Antibody substitutions against a Bacillales HPr protein

A glutamate at the end of a target helix sat at the heart of this site, where histidine, asparagine and glutamine from the starting antibody Fv converged on it. The target was an HPr family phosphocarrier protein from Bacillales. All structures, and all judgments of whether binding rose, fell or held, were computed rather than measured.

Target sequence: MLSHTETMVRIVQEANEFQSSIVLKYNNKFIDAKSLLGLYTTMSDSEEYELHVNGTDAAEATKAMVQVFEKYGLRVKVAAS

Starting design: VH: EVQLQQSGPVLVKPGASVKISCKASGYDFDFYAIHWVRQSNGKSLEWIGRIRPSAGSTSYKHNFKDKASLTVDKSSSTAYMELHSLTSEDSAVYYCARNQYDYWGQGTTLTVSS VL: QAVVTQESALTTSPGETVTLTCRSSTGAVTLRGGANWVQEKPDHLFTGLIAGNLIRNPGVPARFSGSLIGDKAALTITGAQTEDEAIYFCALLYDTTWVFGGGTKLTVL

This is the structural model for those sequences.
């Protein structure tokens, strides 16, 4: 299993490949997946996150982000649009 | 260590097609996009397109949509760019680069000469 | 068409701090649309330095840092070294298309 820091860097790297807004929601908090600082200070391996993606490339971005979360053992569900 | 190893230099005549390879090692090939970029005579870099190996999905700069075709072979961890209907204006050094441009291939020099 | 503008050349000295900038023709560079910084050394040796404006790639020396300054993305070399003499490119994402700047030739004398 990759370190917590390595996982967050990978999430940020993938998110920054897309124009879409990519936001994680949990416990009524919103985390910008493009912000390493935001992920580092708030993200926990024990949470299930809602993935919210909006933009012209949202479909591809959603698929890519789900694959990253699954690869690193993180729990995510895609928010209803 | 992450490495991207490209195929050797190519000399062709106008109108030809060529296929440039980019063999990846040291990471999980399926989960990182591969970008293709060219540099003409020390000029700025020009983005051509990218491919995501997991789904084979592609995106191209509009002026390259009919010029370039991007594919992958996941079993050999190799990305390919085929360039069509070559003209002297396509003479350049062509690079593959991984997701967010963190690692680059060594470049493939393409010379199109009559 | 979007244009990414960089200084064509800058000169610095060993130990000095130098800042390279990256401007978008379509508006401010923001945290959401971050710049990627790439170094080209002789014989076509390309290395990615910074992603998403701020994130130093693994193995990149700590003297390299990314930031936003005003409407621009910036790459700062704190304590420049002679081996930092290179061409530096930034890239910005516009919708689904990446655009590279013209590159800044950094001379370290």
């Amino acid at each position: 299993m990759l370190s917590h820091t390595e996982t967050m860097v990978r999430i940020v790297q993938e998110a920054n490949e897309f124009q879409s807004s990519i936001v994680l929601k949990y416990n009524n908090k919103f985390i910008d997946a493009k912000s390493l600082l935001g992920l580092y200070t708030t993200m926990s391996d024990s949470e299930e996150y809602e993935l919210h993606v909006n933009g012209t490339d949202a479909a591809e971005a959603t698929k890519a982000m789900v694959q990253v979360f699954e690869k690193y053992g993180l729990r995510v569900k895609v928010a209803a649009s | 260590e992450v490495q991207l190893q490209q195929s050797g230099p190519v000399l062709v005549k106008p109108g030809a097609s060529v296929k440039i390879s980019c063999k990846a090692s040291g990471y999980d090939f399926d989960f990182y996009a591969i970008h293709w970029v060219r540099q003409s005579n020390g000029k700025s870099l020009e983005w051509i397109g990218r491919i995501r190996p997991s789904a084979g999905s592609t995106s191209y700069k509009h002026n390259f949509k009919d010029k370039a075709s991007l594919t992958v072979d996941k079993s050999s961890s190799t990305a390919y760019m085929e360039l069509h209907s070559l003209t002297s204006e396509d003479s350049a050094v062509y690079y593959c680069a991984r997701n967010q441009y963190d690692y680059w291939g060594q470049g493939t020099t393409l010379t199109v000469s009559s | 068409q979007a244009v990414v503008t960089q200084e064509s050349a800058l000169t610095t000295s060993p130990g000095e701090t130098v800042t390279l900038t990256c401007r978008s023709s379509t508006g401010a560079v923001t945290l959401r649309g971050g710049a990627n910084w790439v170094q080209e050394k002789p014989d076509h040796l390309f290395t990615g330095l910074i992603a998403g404006n701020l994130i130093r790639n693994p193995g990149v020396p700590a003297r390299f840092s990314g930031s936003l300054i005003g409407d621009k993305a910036a790459l700062t070399i704190t304590g420049a070294q002679t081996e930092d003499e290179a061409i530096y490119f930034c890239a910005l994402l516009y919708d689904t298309t990446w655009v590279f700047g013209g590159g800044t030739k950094l001379t370290v004398l």

Numbering runs sequentially along each chain. Antibody residues are marked VH or VL; unmarked residues, such as that glutamate, Glu17, belong to the target.

Design 1. VL Gly52→Gln replaced a residue that only grazed Asn16. The variant's affinity was estimated to be lower than the starting design's. The glutamine lay against Val12, while VH Ser54 and VH Asn99 lost their hydrogen bonds to the target. A polar amide probably suited that hydrophobic surface poorly.

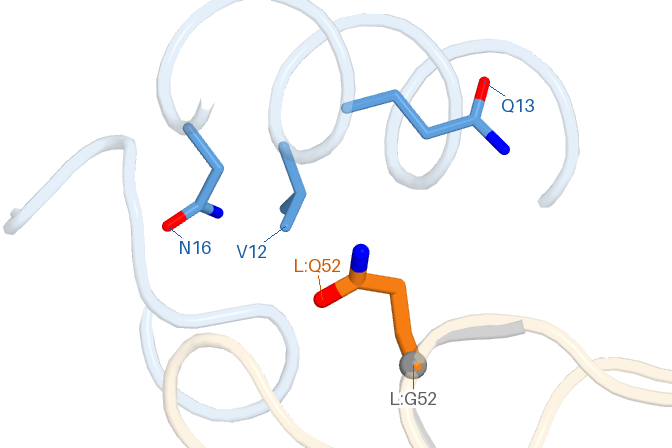
VL Gly52→Gln near Val12, Gln13 and Asn16, with the old side chain gray, the new orange and target residues blue. Each close-up shows one of several predicted models, with close polar atoms joined by dashes; the description keeps to bonds found in a majority of the models.

Design 2. VL Gly52→Leu came with VL Leu93→Ser, replacing a leucine that rested on Phe18. Versus the starting design, the pair was predicted to bind about equally well. In a shifted pose, VL Leu52 met Val9, Val12, Gln13 and Leu36, but VL Ser93 held no steady contact and VH Arg50 lost its salt bridge to Glu60. Gains and losses may have cancelled.

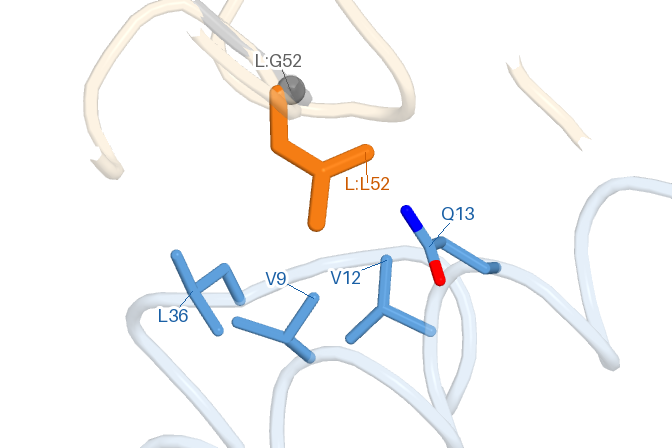
VL Gly52→Leu near Val9, Val12, Gln13 and Leu36.

Design 3. VH Tyr32→Leu replaced a ring that lay against Arg10. Predicted affinity declined sharply, and no reliable pose emerged. Tyrosine's flat, electron-rich side chain can complement an arginine in a way that branched leucine presumably could not.

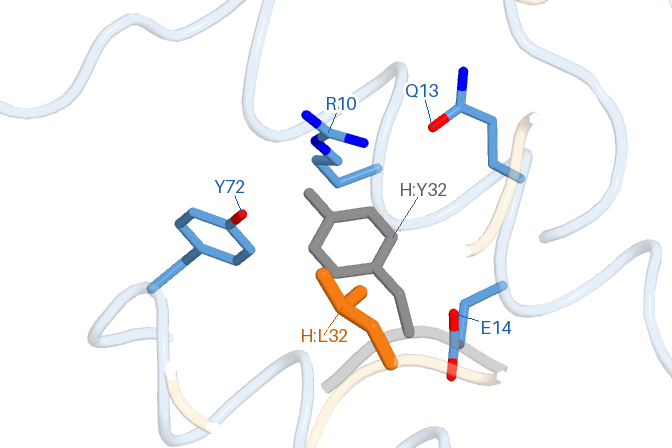
VH Tyr32→Leu near Arg10, Gln13, Glu14 and Tyr72.

Design 4. VH Arg52→Phe, VH Ser54→Tyr and VH Asn99→Asp came together. The arginine had formed salt bridges with Glu14 and Glu60, the serine had hydrogen-bonded to Gln67, and the asparagine to Arg10 and Glu17. With all three substitutions, affinity was expected to fall steeply. The pose was uncertain, but removing a positive charge and adding a negative one among glutamates plausibly hurt.

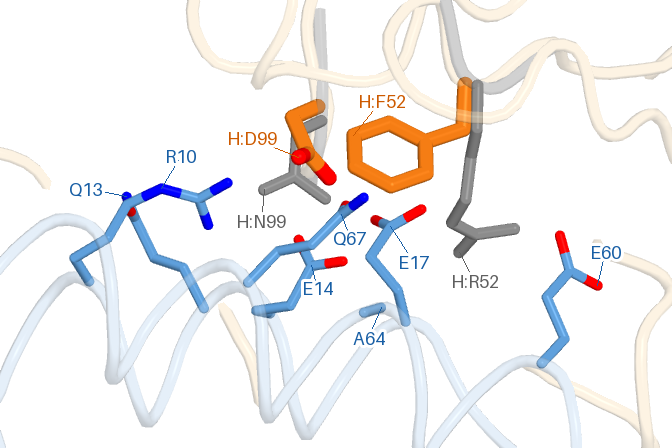
VH Arg52→Phe and VH Asn99→Asp, overlaid on the earlier pose near Arg10, Glu14, Glu17 and Glu60.

Design 5. VH Arg50→Lys, VL Gly52→Met and VL Leu93→Gln altered residues touching Glu60, Asn16 (faintly) and Phe18, respectively. Together they produced a predicted loss in binding. The pose moved: the lysine paired with Glu17, the methionine covered Val9, Val12 and Gln13, and the glutamine bonded to Asn16's backbone. These contacts perhaps failed to repay broken hydrogen bonds, including VH His35's to Glu17.

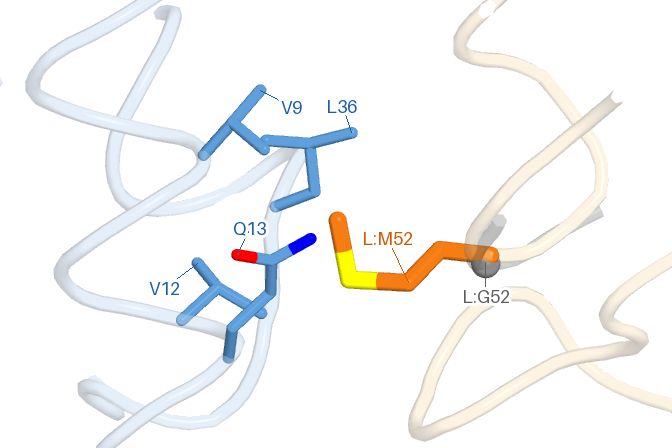
VL Gly52→Met near Val9, Val12, Gln13 and Leu36.

Design 6. VH Ala55→Leu enlarged a residue with no steady target contact. Its affinity was estimated to be higher than the starting design's, making it the best design so far. The leucine settled against Lys63, Ala64 and Gln67, although VH Asn99 lost its bond to Arg10. It probably buried unused helix surface, since even lysine and glutamine have hydrocarbon stems.

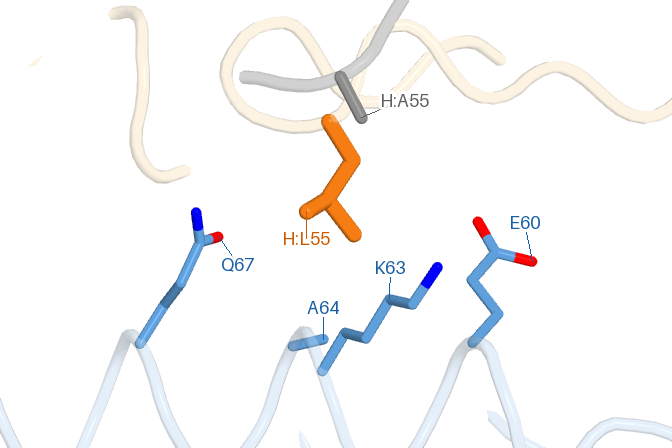
VH Ala55→Leu near Glu60, Lys63, Ala64 and Gln67.

Design 7. VL Gly52→Phe was placed where glycine had brushed Asn16. Versus the best design so far, it was predicted to bind far worse. No dependable pose was found; a rigid ring may not have fitted where more flexible side chains had.

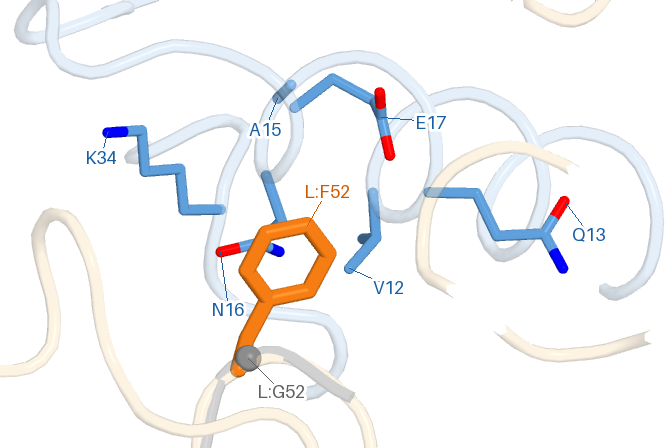
VL Gly52→Phe, overlaid on the earlier pose near Val12, Gln13, Asn16 and Lys34.

Design 8. VH Tyr32→Phe, VH Ser54→Asp and VL Arg32→Phe changed the partners of Arg10, Gln67 and Ser21, respectively. The prediction was a steep decline in affinity. Without a trustworthy pose or separate tests, the lost tyrosine hydroxyl could not be blamed over the other changes.

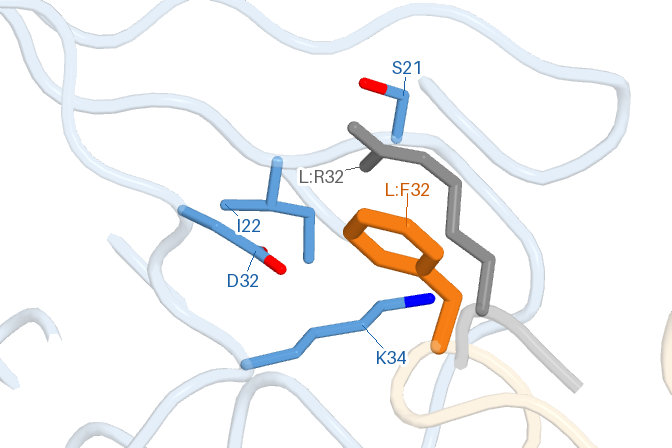
VL Arg32→Phe near Ser21, Ile22, Asp32 and Lys34.

Design 9. VH Tyr32→Arg, VL Ile55→His and VL Leu93→Lys replaced side chains resting on Arg10, on Val12 and Leu36, and on Phe18 and Gln19, respectively. In a binder carrying these, affinity was expected to drop greatly. The pose was unresolved. Repulsion from Arg10 and polar groups on hydrophobic surfaces were both plausible causes.

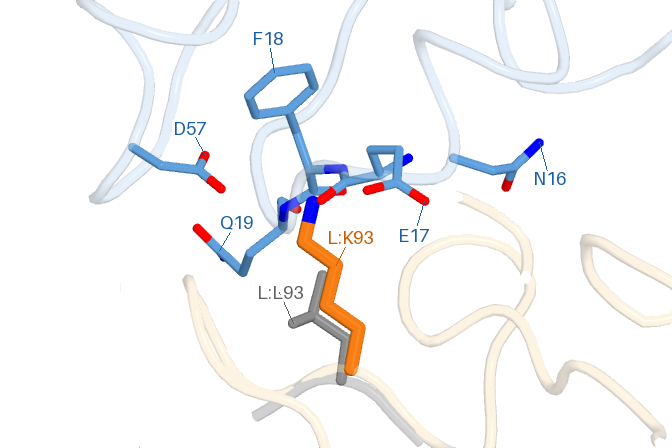
VL Leu93→Lys, overlaid on the earlier pose near Glu17, Phe18 and Gln19.

Design 10. VH Phe31→Leu and VL Ile55→Val shrank residues lying against Gln67 and Lys71, and against Val12 and Leu36, respectively. Introduced into the best design so far, they lowered predicted binding. The leucine kept those partners and the backbone bond to Arg10, but the valine no longer reached Val12. Looser packing was the likely cost.

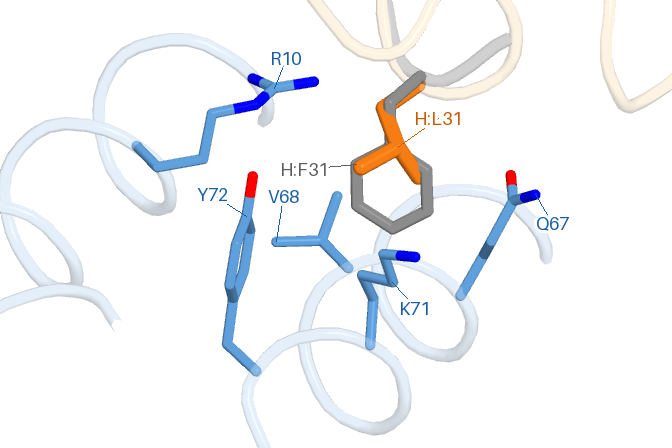
VH Phe31→Leu near Arg10, Gln67, Lys71 and Tyr72.

Design 11. VH Leu55→Phe, VH Gln100→Thr and VL Arg32→Thr were combined. The leucine had covered Lys63, Ala64 and Gln67, the glutamine had hydrogen-bonded to Glu17 and Asn16's backbone, and the arginine to Ser21. Affinity was estimated to be far below that of the best design so far. VH Phe55 missed Gln67, VL Thr32 leaned on Lys34, and VH Thr100 scarcely reached Gln13 and Glu17. Losing the glutamine's bonds probably contributed.

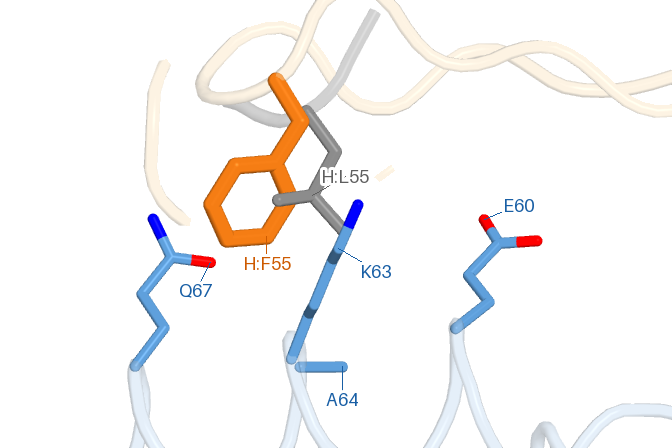
VH Leu55→Phe near Glu60, Lys63, Ala64 and Gln67.

Design 12. VH Tyr101→Phe and VL Gly34→Ser changed residues without steady contacts, while VL Trp98→Arg replaced one that skimmed Asn16 and Glu17. This combination was predicted to bind better and became the best design so far. The arginine hydrogen-bonded to Glu17's backbone, the serine grazed Asn16 and Lys34, and the phenylalanine stayed clear. Exposed carbonyls at a helix end favor positive donors, a possible explanation, though no substitution was tested alone.

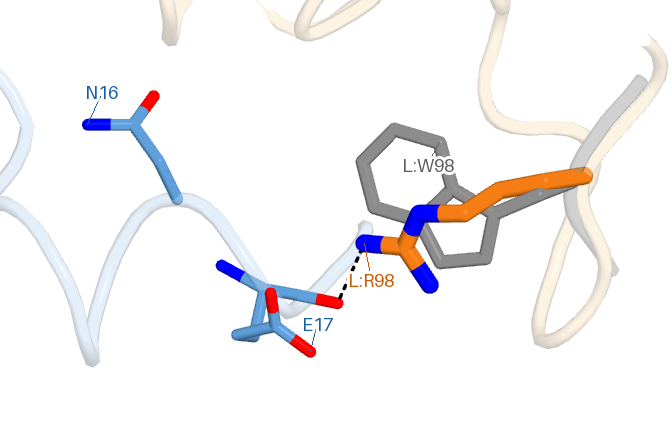
VL Trp98→Arg near Asn16 and Glu17.

Design 13. VH Phe31→Gln, VH Leu55→Tyr and VH Gln100→Tyr altered the contacts with Arg10 and Lys71, with Lys63, Ala64 and Gln67, and with Gln13, Asn16 and Glu17, respectively. Modelled affinity showed a large decline. VH Gln31 kept its partners, but VH Tyr55 retained only Lys63. VH Tyr100 bonded to Arg10 and Glu14 instead of Asn16 and Glu17, and VH His35 also released Glu17. The new bonds apparently could not replace that network.

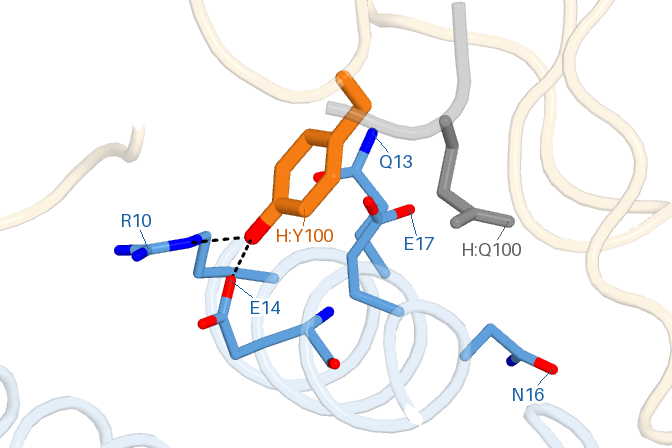
VH Gln100→Tyr near Arg10, Gln13, Glu14, Asn16 and Glu17.

Design 14. VH Arg52→Tyr and VH Ser57→Tyr replaced an arginine then paired with Glu14 and Glu17 and a serine hydrogen-bonded to Glu60. With both, affinity was expected to fall. VH Tyr52 hydrogen-bonded to Glu14 and touched Ala64, whereas VH Tyr57 merely rested on Glu60. Neutral rings probably served this acidic patch less well.

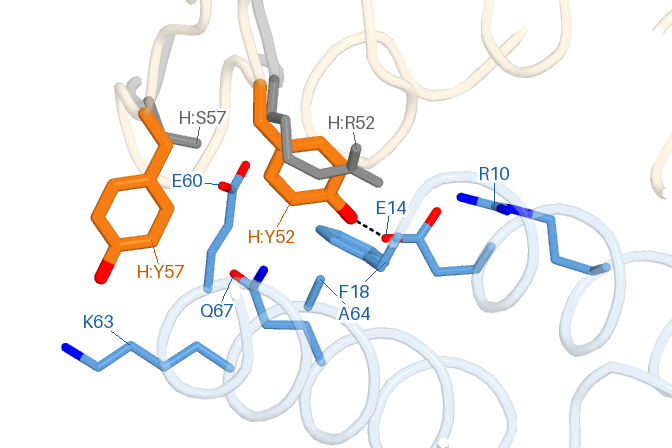
VH Arg52→Tyr and VH Ser57→Tyr near Glu14, Glu60 and Ala64.

Design 15. VL Arg32→Ser shortened a side chain that by then only brushed Gln19 and Ser21. It produced no net change in predicted binding and was not carried forward. The serine made glancing contact with Lys34, and the arginine had seemingly contributed little.

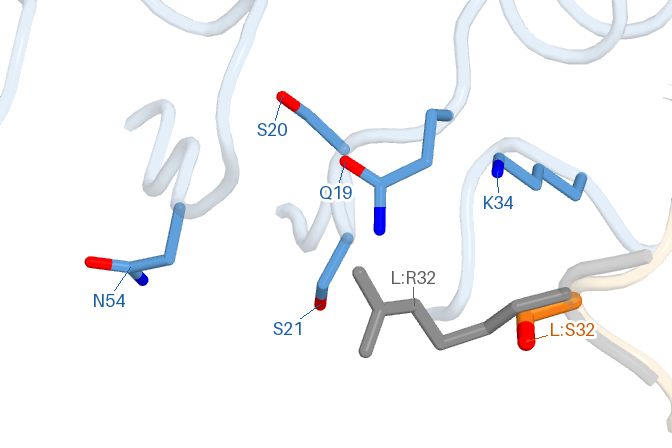
VL Arg32→Ser near Gln19, Ser21 and Lys34.

Design 16. VH Asn99→Leu replaced an amide bonded to Arg10 and Glu17, while VL Arg32→Gly removed the marginal contact with Gln19 and Ser21. Affinity was estimated to be higher, making this the best design so far. The leucine nestled against Arg10, Gln13 and Glu17, the glycine had no steady partner, and VH Arg50 gained a salt bridge to Glu17. Given design 15, the leucine's packing seemed the likelier cause, although it was never isolated.

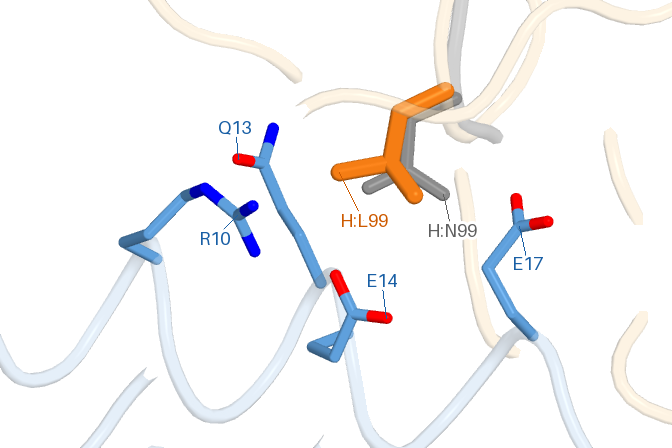
VH Asn99→Leu near Arg10, Gln13, Glu14 and Glu17.

Design 17. VH Phe31→Tyr, VH Leu55→His and VL Thr96→Val changed residues touching Arg10 and Lys71, the Lys63, Ala64 and Gln67 patch, and Asp57, respectively. Versus the best design so far, the set was predicted to bind worse. The tyrosine and valine kept their partners, but the histidine reached only Lys63. Uncovering that patch may have been responsible.

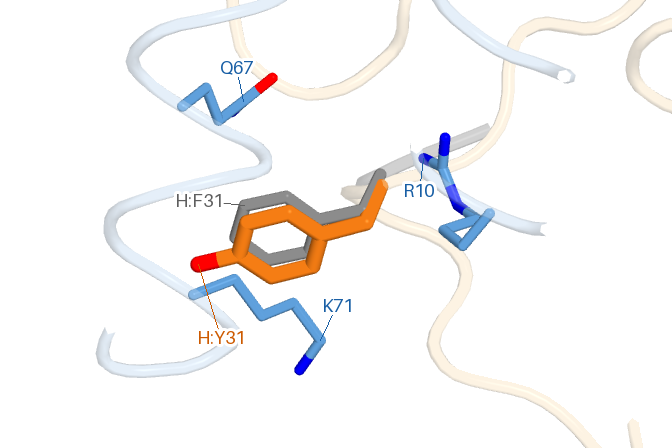
VH Phe31→Tyr near Arg10, Gln67 and Lys71.

Design 16 was the overall best, confidently posed and predicted to bind far better than the start. It carried VH Ala55→Leu, VH Asn99→Leu, VH Tyr101→Phe, VL Arg32→Gly, VL Gly34→Ser and VL Trp98→Arg.

Final design: VH: EVQLQQSGPVLVKPGASVKISCKASGYDFDFYAIHWVRQSNGKSLEWIGRIRPSLGSTSYKHNFKDKASLTVDKSSSTAYMELHSLTSEDSAVYYCARLQFDYWGQGTTLTVSS VL: QAVVTQESALTTSPGETVTLTCRSSTGAVTLGGSANWVQEKPDHLFTGLIAGNLIRNPGVPARFSGSLIGDKAALTITGAQTEDEAIYFCALLYDTTRVFGGGTKLTVL

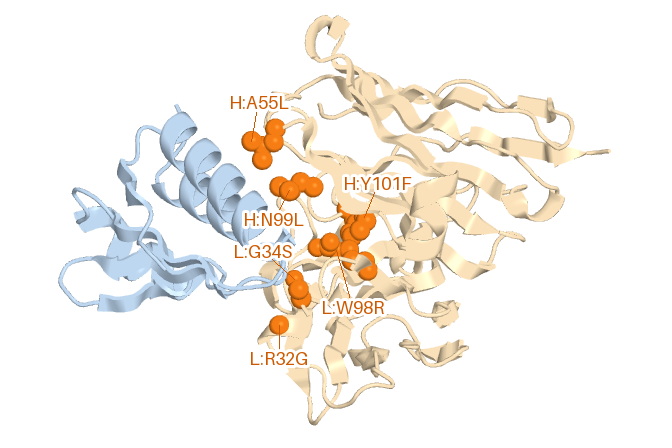
The whole final complex, with the target pale blue, the binder pale orange and substituted side chains as orange spheres.

The predictions favored surrounding Glu17 and the neighboring backbone with hydrogen-bond donors: VH His35, VH Arg50, VH Gln100, VL Ser34 and VL Arg98. They favored arginines at VH positions 50 and 52 facing the glutamates, small hydroxyls at VH 54 and 57 for Gln67 and Glu60, and VH Asp28 opposite Lys71. The preferred packing came from VH Tyr32 on Arg10, VH Phe31 on Lys71, VL Ile55 on Val12, and leucines at VH 55 and 99 against the helices. VL position 32 needed no long side chain.

The clearest things to avoid, each predicted to weaken binding alone, were leucine at VH 32 and glutamine or phenylalanine at VL 52. On the weaker evidence of combined substitutions, the predictions also disfavored rings at VH 55, replacing VH Gln100, and removing positive or adding negative charge near the glutamates.